# Side-chain swaps in a minibinder against a DUF424 family protein

Target, a DUF424 family protein from a Thermoplasmata archaeon (possibly one domain of it): MAAADGIVMRVHRVRAEIVVAACDAELVGRELPIGPGHATKVSPQFYGERQVSLEEFLWALEQATSANLLGPRVLRAAEEAGYVGAGGSGTLGGVPHAMIFSMSH

Starting binder, 65 residues: PPPPARIEVFPDGPDRLLIHVSADPDRPFDGIVFRLPVGGEPSDAEKRAYRRAFVAALAAWEAAQ

Here is the predicted structure of the unmutated complex.
């Protein structure tokens, strides 16, 4: 249960799309600002409730047509493995957030 | 048929939009968020990727109802 297990993830399959949603485990259930007077809860139904290994996360990213990544741990892991959040990166209340889109599909 | 998801759009600097998709107006915090790298006209590949991400987000939220 050490820091290496600090990732939650869920794979969503919709028609021809494979969407990986992953976030740092400590963020699940946190409310983050999304606009003036607006907040969202980091959804366990979307990002997942089960912790996964870094290896499982990166293998899922390889299969994904898109990814929605929240938190410094998952973003660093994706960047170090060679995935780049081209133009879709930013923050939610200071928490790093990025979209990864596959261009080959 | 289930009611359509509620979509809210927030500016995220000059080049991006933050999109919040919720299915239940009584629980507006219970949604999904994603980001579009808009900064002029997107390429065809970006449009395809935006659409796929949007469809996946809606379907994932719908499955959680």
């Amino acid at each position: 249960m050490a820091a290496a297990d600090g990732i939650v993830m869920r794979v969503h399959r919709v028609r021809a799309e494979i969407v990986v949603a992953a976030c740092d485990a400590e963020l699940v259930g946190r409310e983050l600002p999304i606009g003036p007077g607006h907040a969202t809860k980091v959804s366990p139904q979307f990002y997942g409730e089960r912790q996964v290994s870094l290896e499982e996360f990166l293998w899922a990213l390889e299969q994904a047509t898109s990814a929605n990544l929240l938190g410094p741990r998952v973003l660093r892991a994706a960047e170090e493995a060679g995935y780049v959040g081209a133009g879709g990166s930013g923050t939610l209340g200071g928490v790093p957030h990025a979209m990864i889109f596959s261009m080959s599909h | 048929p289930p009611p359509p998801a509620r979509i809210e759009v927030f500016p995220d600097g000059p080049d991006r939009l933050l999109i919040h998709v919720s299915a239940d107006p009584d629980r507006p915090f219970d949604g999904i968020v994603f980001r579009l790298p808009v900064g002029g006209e997107p390429s065809d590949a970006e449009k395809r990727a935006y659409r796929r991400a949007f469809v996946a987000a809606l379907a994932a939220w719908e499955a959680a109802q």

The site lay mostly on target strands, including residues 38–41 and H97, M99 and F101, with Q45 and F46 in a helix. The binder met it with three strands, a loop and a helix. All structures and effects on binding were computed, not measured. Each variant was built on and compared with the baseline, the best design up to that point.

## The helix and the first strand

The first swap was R to K at position 52, a helix residue that grazed target E17. Predicted binding was essentially unchanged, and the baseline stood. The lysine packed against E17, and probably substituted well because it kept a long, positively charged side chain beside the acid.

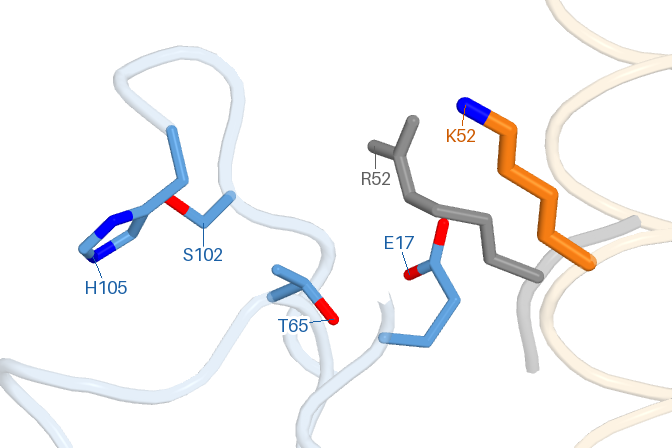
R to K at position 52 with target E17, T65, S102 and H105; the old side chain is gray, the new one orange and the target's residues blue. Each close-up shows one of several predicted models, with close polar atoms joined by dashes; the text counts only contacts that most of the models share.

F to W at position 10 enlarged a first-strand ring that rested on target I34, G35 and H38. The modelled complex appeared less stable, and the swap was dropped. Tryptophan kept I34 and H38 but lost G35, and may have been too bulky for this patch.

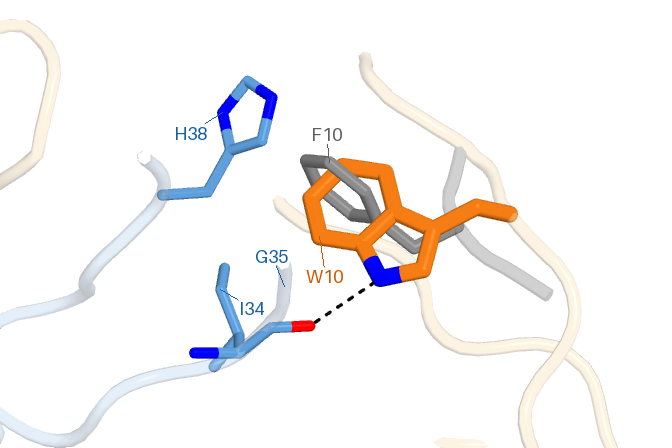
F to W at position 10, with target I34, G35 and H38.

On the same strand, E to K at position 8 replaced a residue that only brushed target H38. Predicted binding improved, and this variant became the baseline. The lysine packed on H38, perhaps helped by its longer reach. Elsewhere, binder R16 gained a hydrogen bond to the backbone of target G87, and binder A53 met target F101.

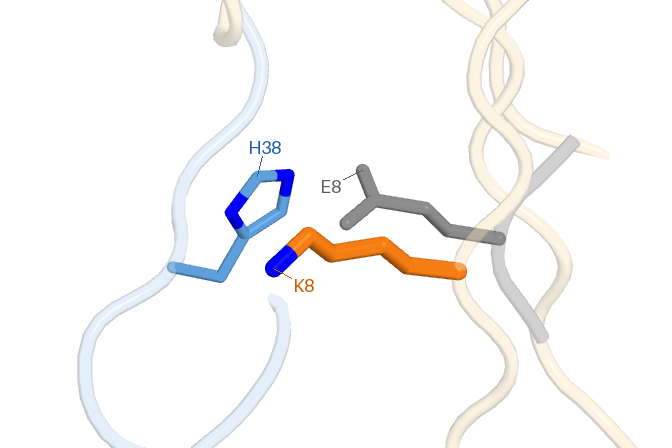
E to K at position 8, with target H38.

## The loop and the surface around target H38

D to L at position 30 removed a loop aspartate that had formed a salt bridge with target K41 in the starting design, but now lay at the margin of K41 and S43. The binder was predicted to hold the target far less firmly, and the swap was rejected. No reliable binding arrangement emerged, so new contacts could not be assigned. Losing the negative charge near K41 may have contributed.

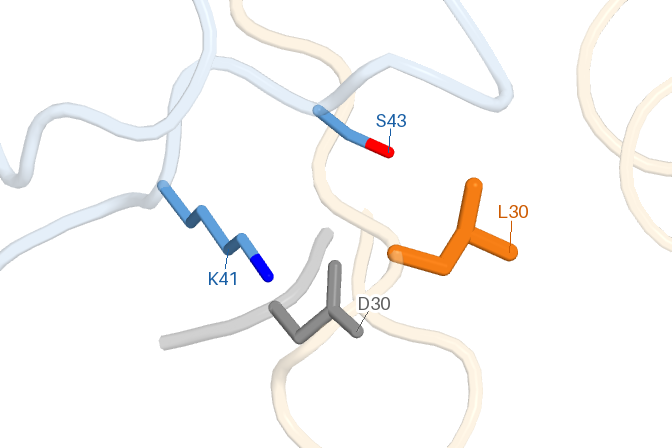
D to L at position 30, with target K41 and S43.

K to T at position 8 shortened the side chain lying on target H38. Predicted binding was reduced, so lysine stayed. Threonine made no consistent target contact, and the contacts of binder R16 with target G87 and binder A53 with target F101 disappeared. Reaching H38 seemed to require a long side chain.

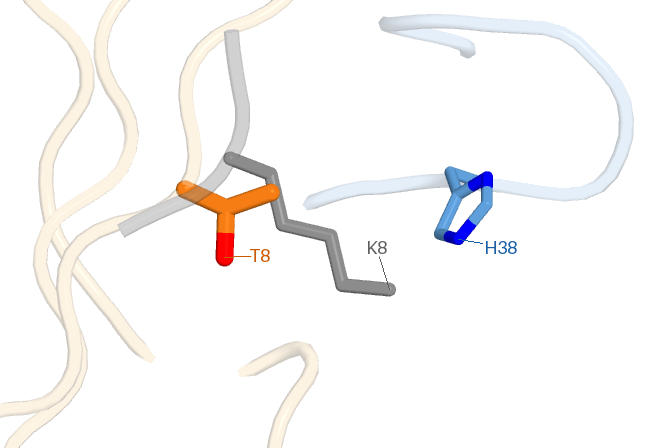
K to T at position 8, with target H38.

D to S at position 30 put a small polar residue in place of the aspartate bordering target K41 and S43. The predicted complex appeared less stable, and aspartate was retained. Serine had no lasting target contact, and binder F29 lost its packing on target H38. Since both neutral replacements fared worse, the acid may have attracted K41 or shaped the loop.

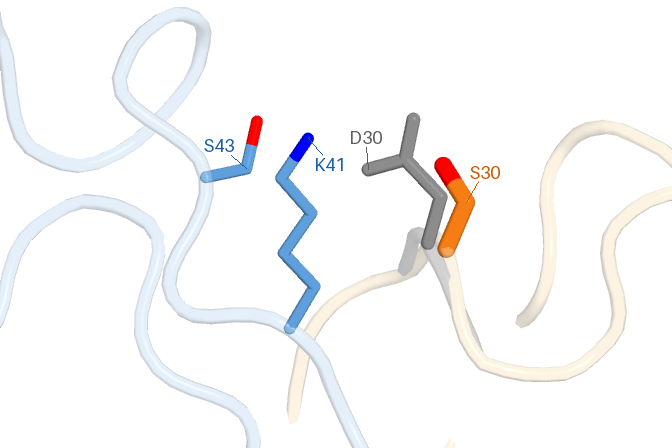
D to S at position 30, with target K41 and S43.

## Contacts along the target's strands

Y to D at position 50 replaced a helix ring that packed on target F101. Predicted binding deteriorated sharply, and the baseline was kept. Aspartate still touched F101, but binder A57 lost target F46. A small charged group was probably a poor partner for the nonpolar F101 ring.

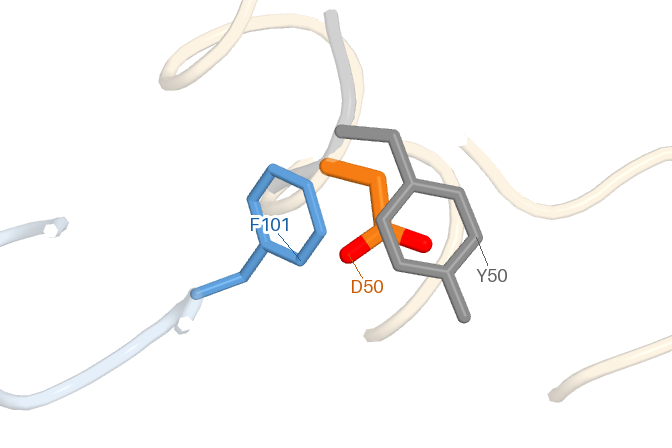
Y to D at position 50, with target F101.

R to H at position 35 altered a third-strand residue that packed on target G90 and H97 and hydrogen-bonded to H97 and the T91 backbone. The modelled binder held the target much less firmly, and the swap was discarded. Histidine kept only the packing on H97, apparently lacking the reach and the multiple hydrogen-bond donors of arginine.

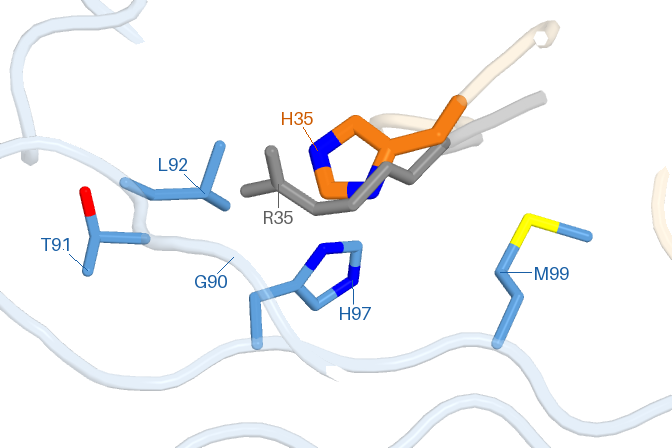
R to H at position 35, with target G90, T91, L92, H97 and M99.

F to M at position 10 exchanged the ring covering target I34, G35, P36 and H38 for a flexible chain. Predicted binding was about the same, and phenylalanine remained. Methionine touched only I34. This suggested that nonpolar contact with I34 sufficed, and that the earlier tryptophan had suffered more from its bulk than from losing G35.

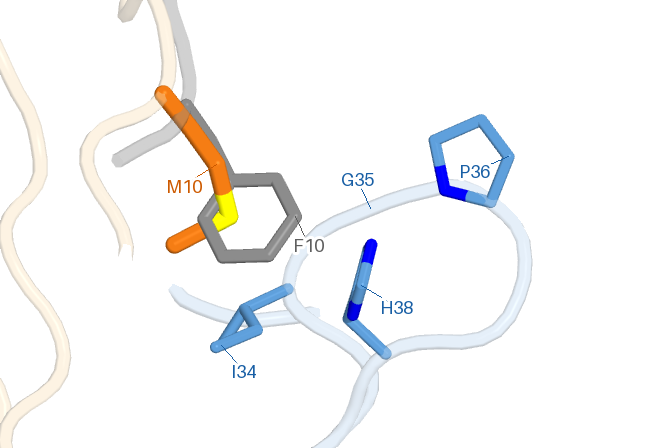
F to M at position 10, with target I34, G35, P36 and H38.

## The loop and the helix face

One variant combined F to T at position 29 with F to I at position 54. Binder F29 had packed on target H38 and A39 and formed a backbone hydrogen bond with K41, whereas binder F54 had no persistent target contact. The modelled complex appeared more stable, and both swaps entered the baseline.

Binder T29 kept the backbone bond, packed on target E31, A39 and T40, and hydrogen-bonded to E31. Binder I54 stayed off the interface. A hydroxyl beside an acid offered a plausible explanation, but neither swap was tested alone, so neither could be credited.

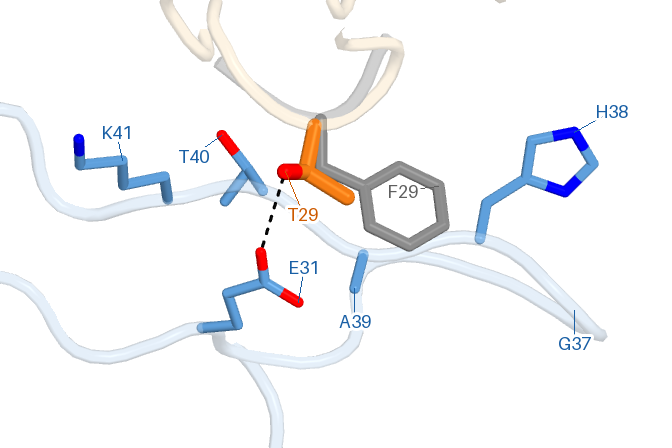
F to T at position 29, with target E31, G37, H38, A39, T40 and K41.

A to L at position 56 enlarged a helix residue packed against target E17. Computed binding deteriorated, and alanine was kept. Leucine additionally reached target V19, but binder Y50 lost target F101 and binder A57 lost target F46. The extra volume may have pushed the helix out of position.

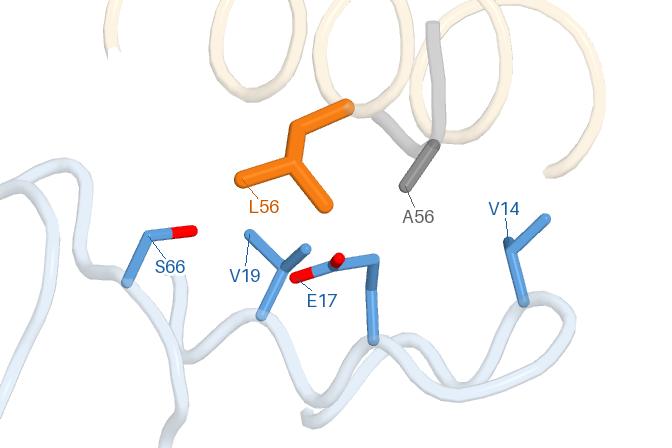
A to L at position 56, with target V14, E17, V19 and S66.

Another variant paired I to Y at position 32 with A to D at position 64. Binder I32, on the third strand, packed on target F46, while binder A64 skimmed target R10 and Q45. The binder was predicted to hold the target far less firmly, and neither swap was kept.

Tyrosine still contacted F46 and aspartate packed on Q45, but binder A57 lost F46. Crowding by the ring or an ill-placed charge could have been responsible; the two effects could not be separated.

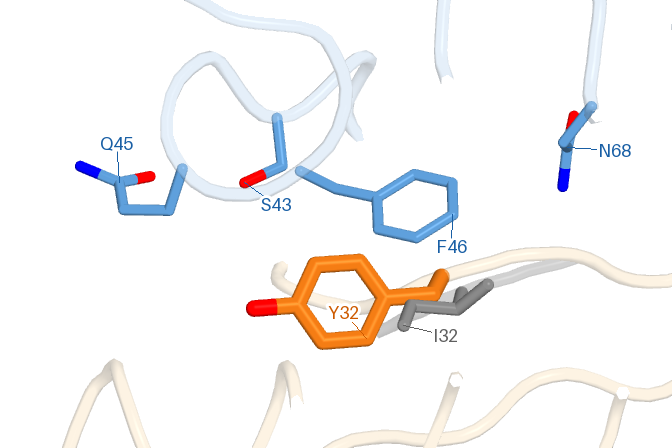
I to Y at position 32, with target S43, Q45, F46 and N68.

## Along the binder's helix

R to I at position 52 removed an arginine that, in this baseline, packed on target E17 and formed a salt bridge with it. Predicted binding was reduced, and arginine stayed. Isoleucine hardly reached E17, and binder A57 and A60 lost target F46 and H12, respectively. Together with the tolerated lysine, this pointed to a preference for a long, basic side chain.

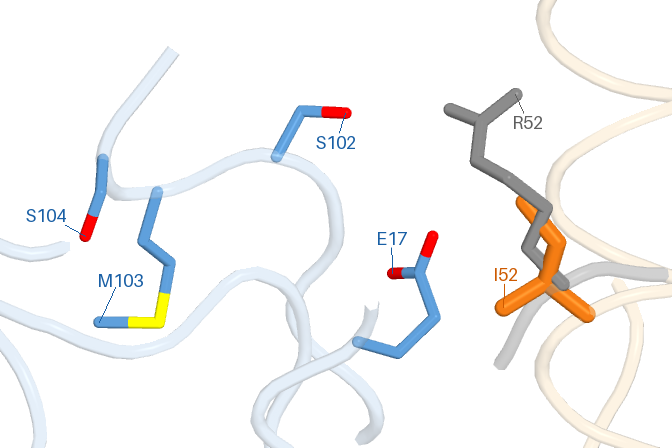
R to I at position 52, with target E17, S102, M103 and S104.

K to W at position 47 changed a helix residue with no regular target contact. The computed complex appeared more stable, and the variant became the baseline. Tryptophan made no regular target contact either, so the contacts did not explain the gain. An effect on the binder's own fold was possible.

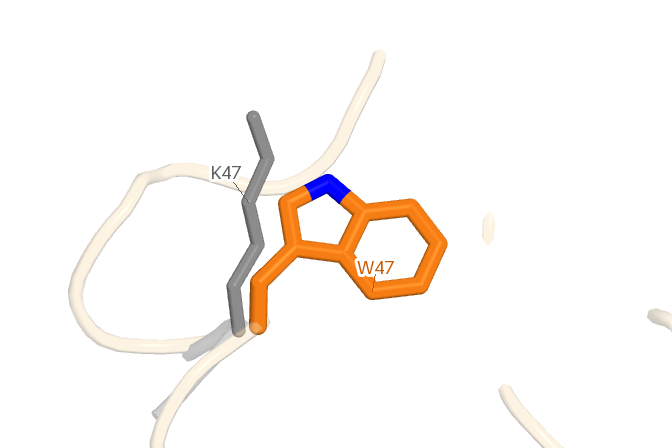
K to W at position 47, with no target residue close enough to be drawn.

A to I at position 56 introduced a branched side chain where alanine met target E17. Predicted binding deteriorated, and the swap was set aside. Isoleucine touched target V14, E17 and V19. As with leucine, more contact came with a poorer result, suggesting little spare room.

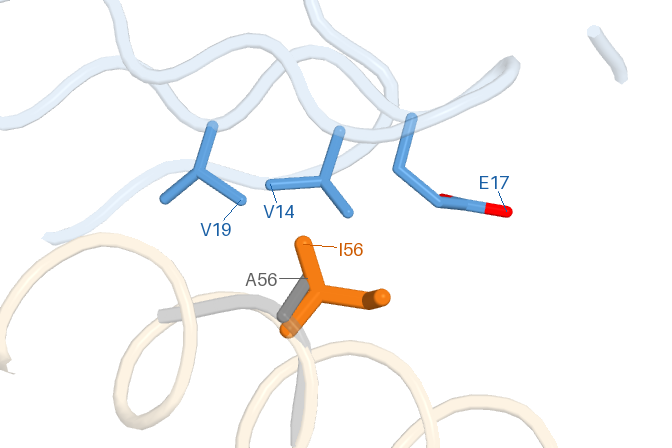
A to I at position 56, with target V14, E17 and V19.

A to F at position 57 enlarged the neighbouring residue, which rested on target F46. The modelled binder held the target less firmly, and the baseline stood. The ring contacted target V19, V20, F46, S66, A67, N68 and M99, and was probably wedged into a space better suited to a methyl group.

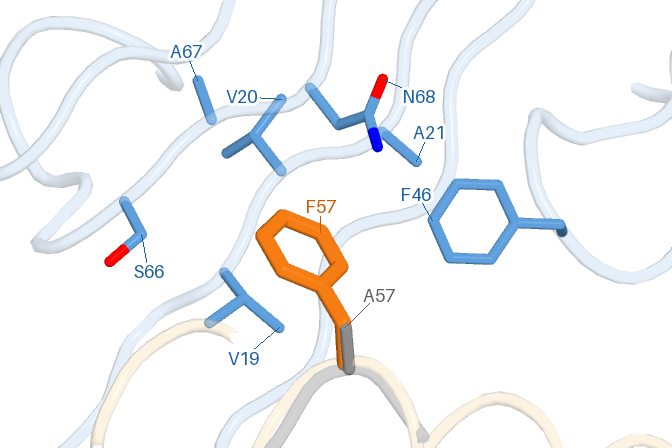
A to F at position 57, with target V19, V20, A21, F46, S66, A67 and N68.

## The resulting complex

The best design carried E to K at position 8, F to T at position 29, K to W at position 47 and F to I at position 54. Its predicted binding was far better than that of the starting design, and its interface was modelled with confidence.

Final sequence: PPPPARIKVFPDGPDRLLIHVSADPDRPTDGIVFRLPVGGEPSDAEWRAYRRAIVAALAAWEAAQ

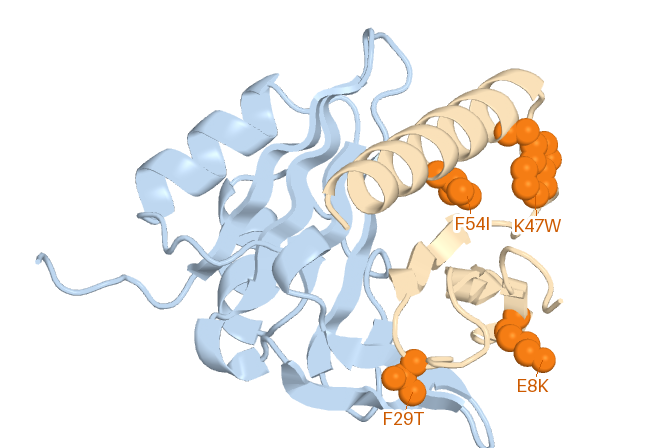
The whole final complex, with the target pale blue, the binder pale orange and the side chains that differ from the start as orange spheres.

## What this target wants

The predictions favored a binder with arginine at position 35, hydrogen-bonding to target T91 and H97, and tyrosine at position 50 against target F101. They also favored lysine at position 8 for target H38, phenylalanine or methionine at position 10 for target I34, arginine or lysine at position 52 for target E17, and aspartate at position 30 near target K41.

Threonine at binder position 29, beside target E31, was favored in combination with isoleucine at position 54. Tryptophan at position 47 helped in the predictions without touching the target. Binder I32 and W61 covered target F46, and binder H20, V33 and F34 met target T40, L92 and M99, respectively, although none of these was varied alone.

The predictions disfavored shortening binder residues 8, 35 or 52, neutralizing residue 30, placing an acid at 50, or combining tyrosine at 32 with aspartate at 64. They also disfavored added bulk: tryptophan at position 10 fared worse, and alanine outperformed every larger residue tried at positions 56 and 57, even though those residues touched more of the target.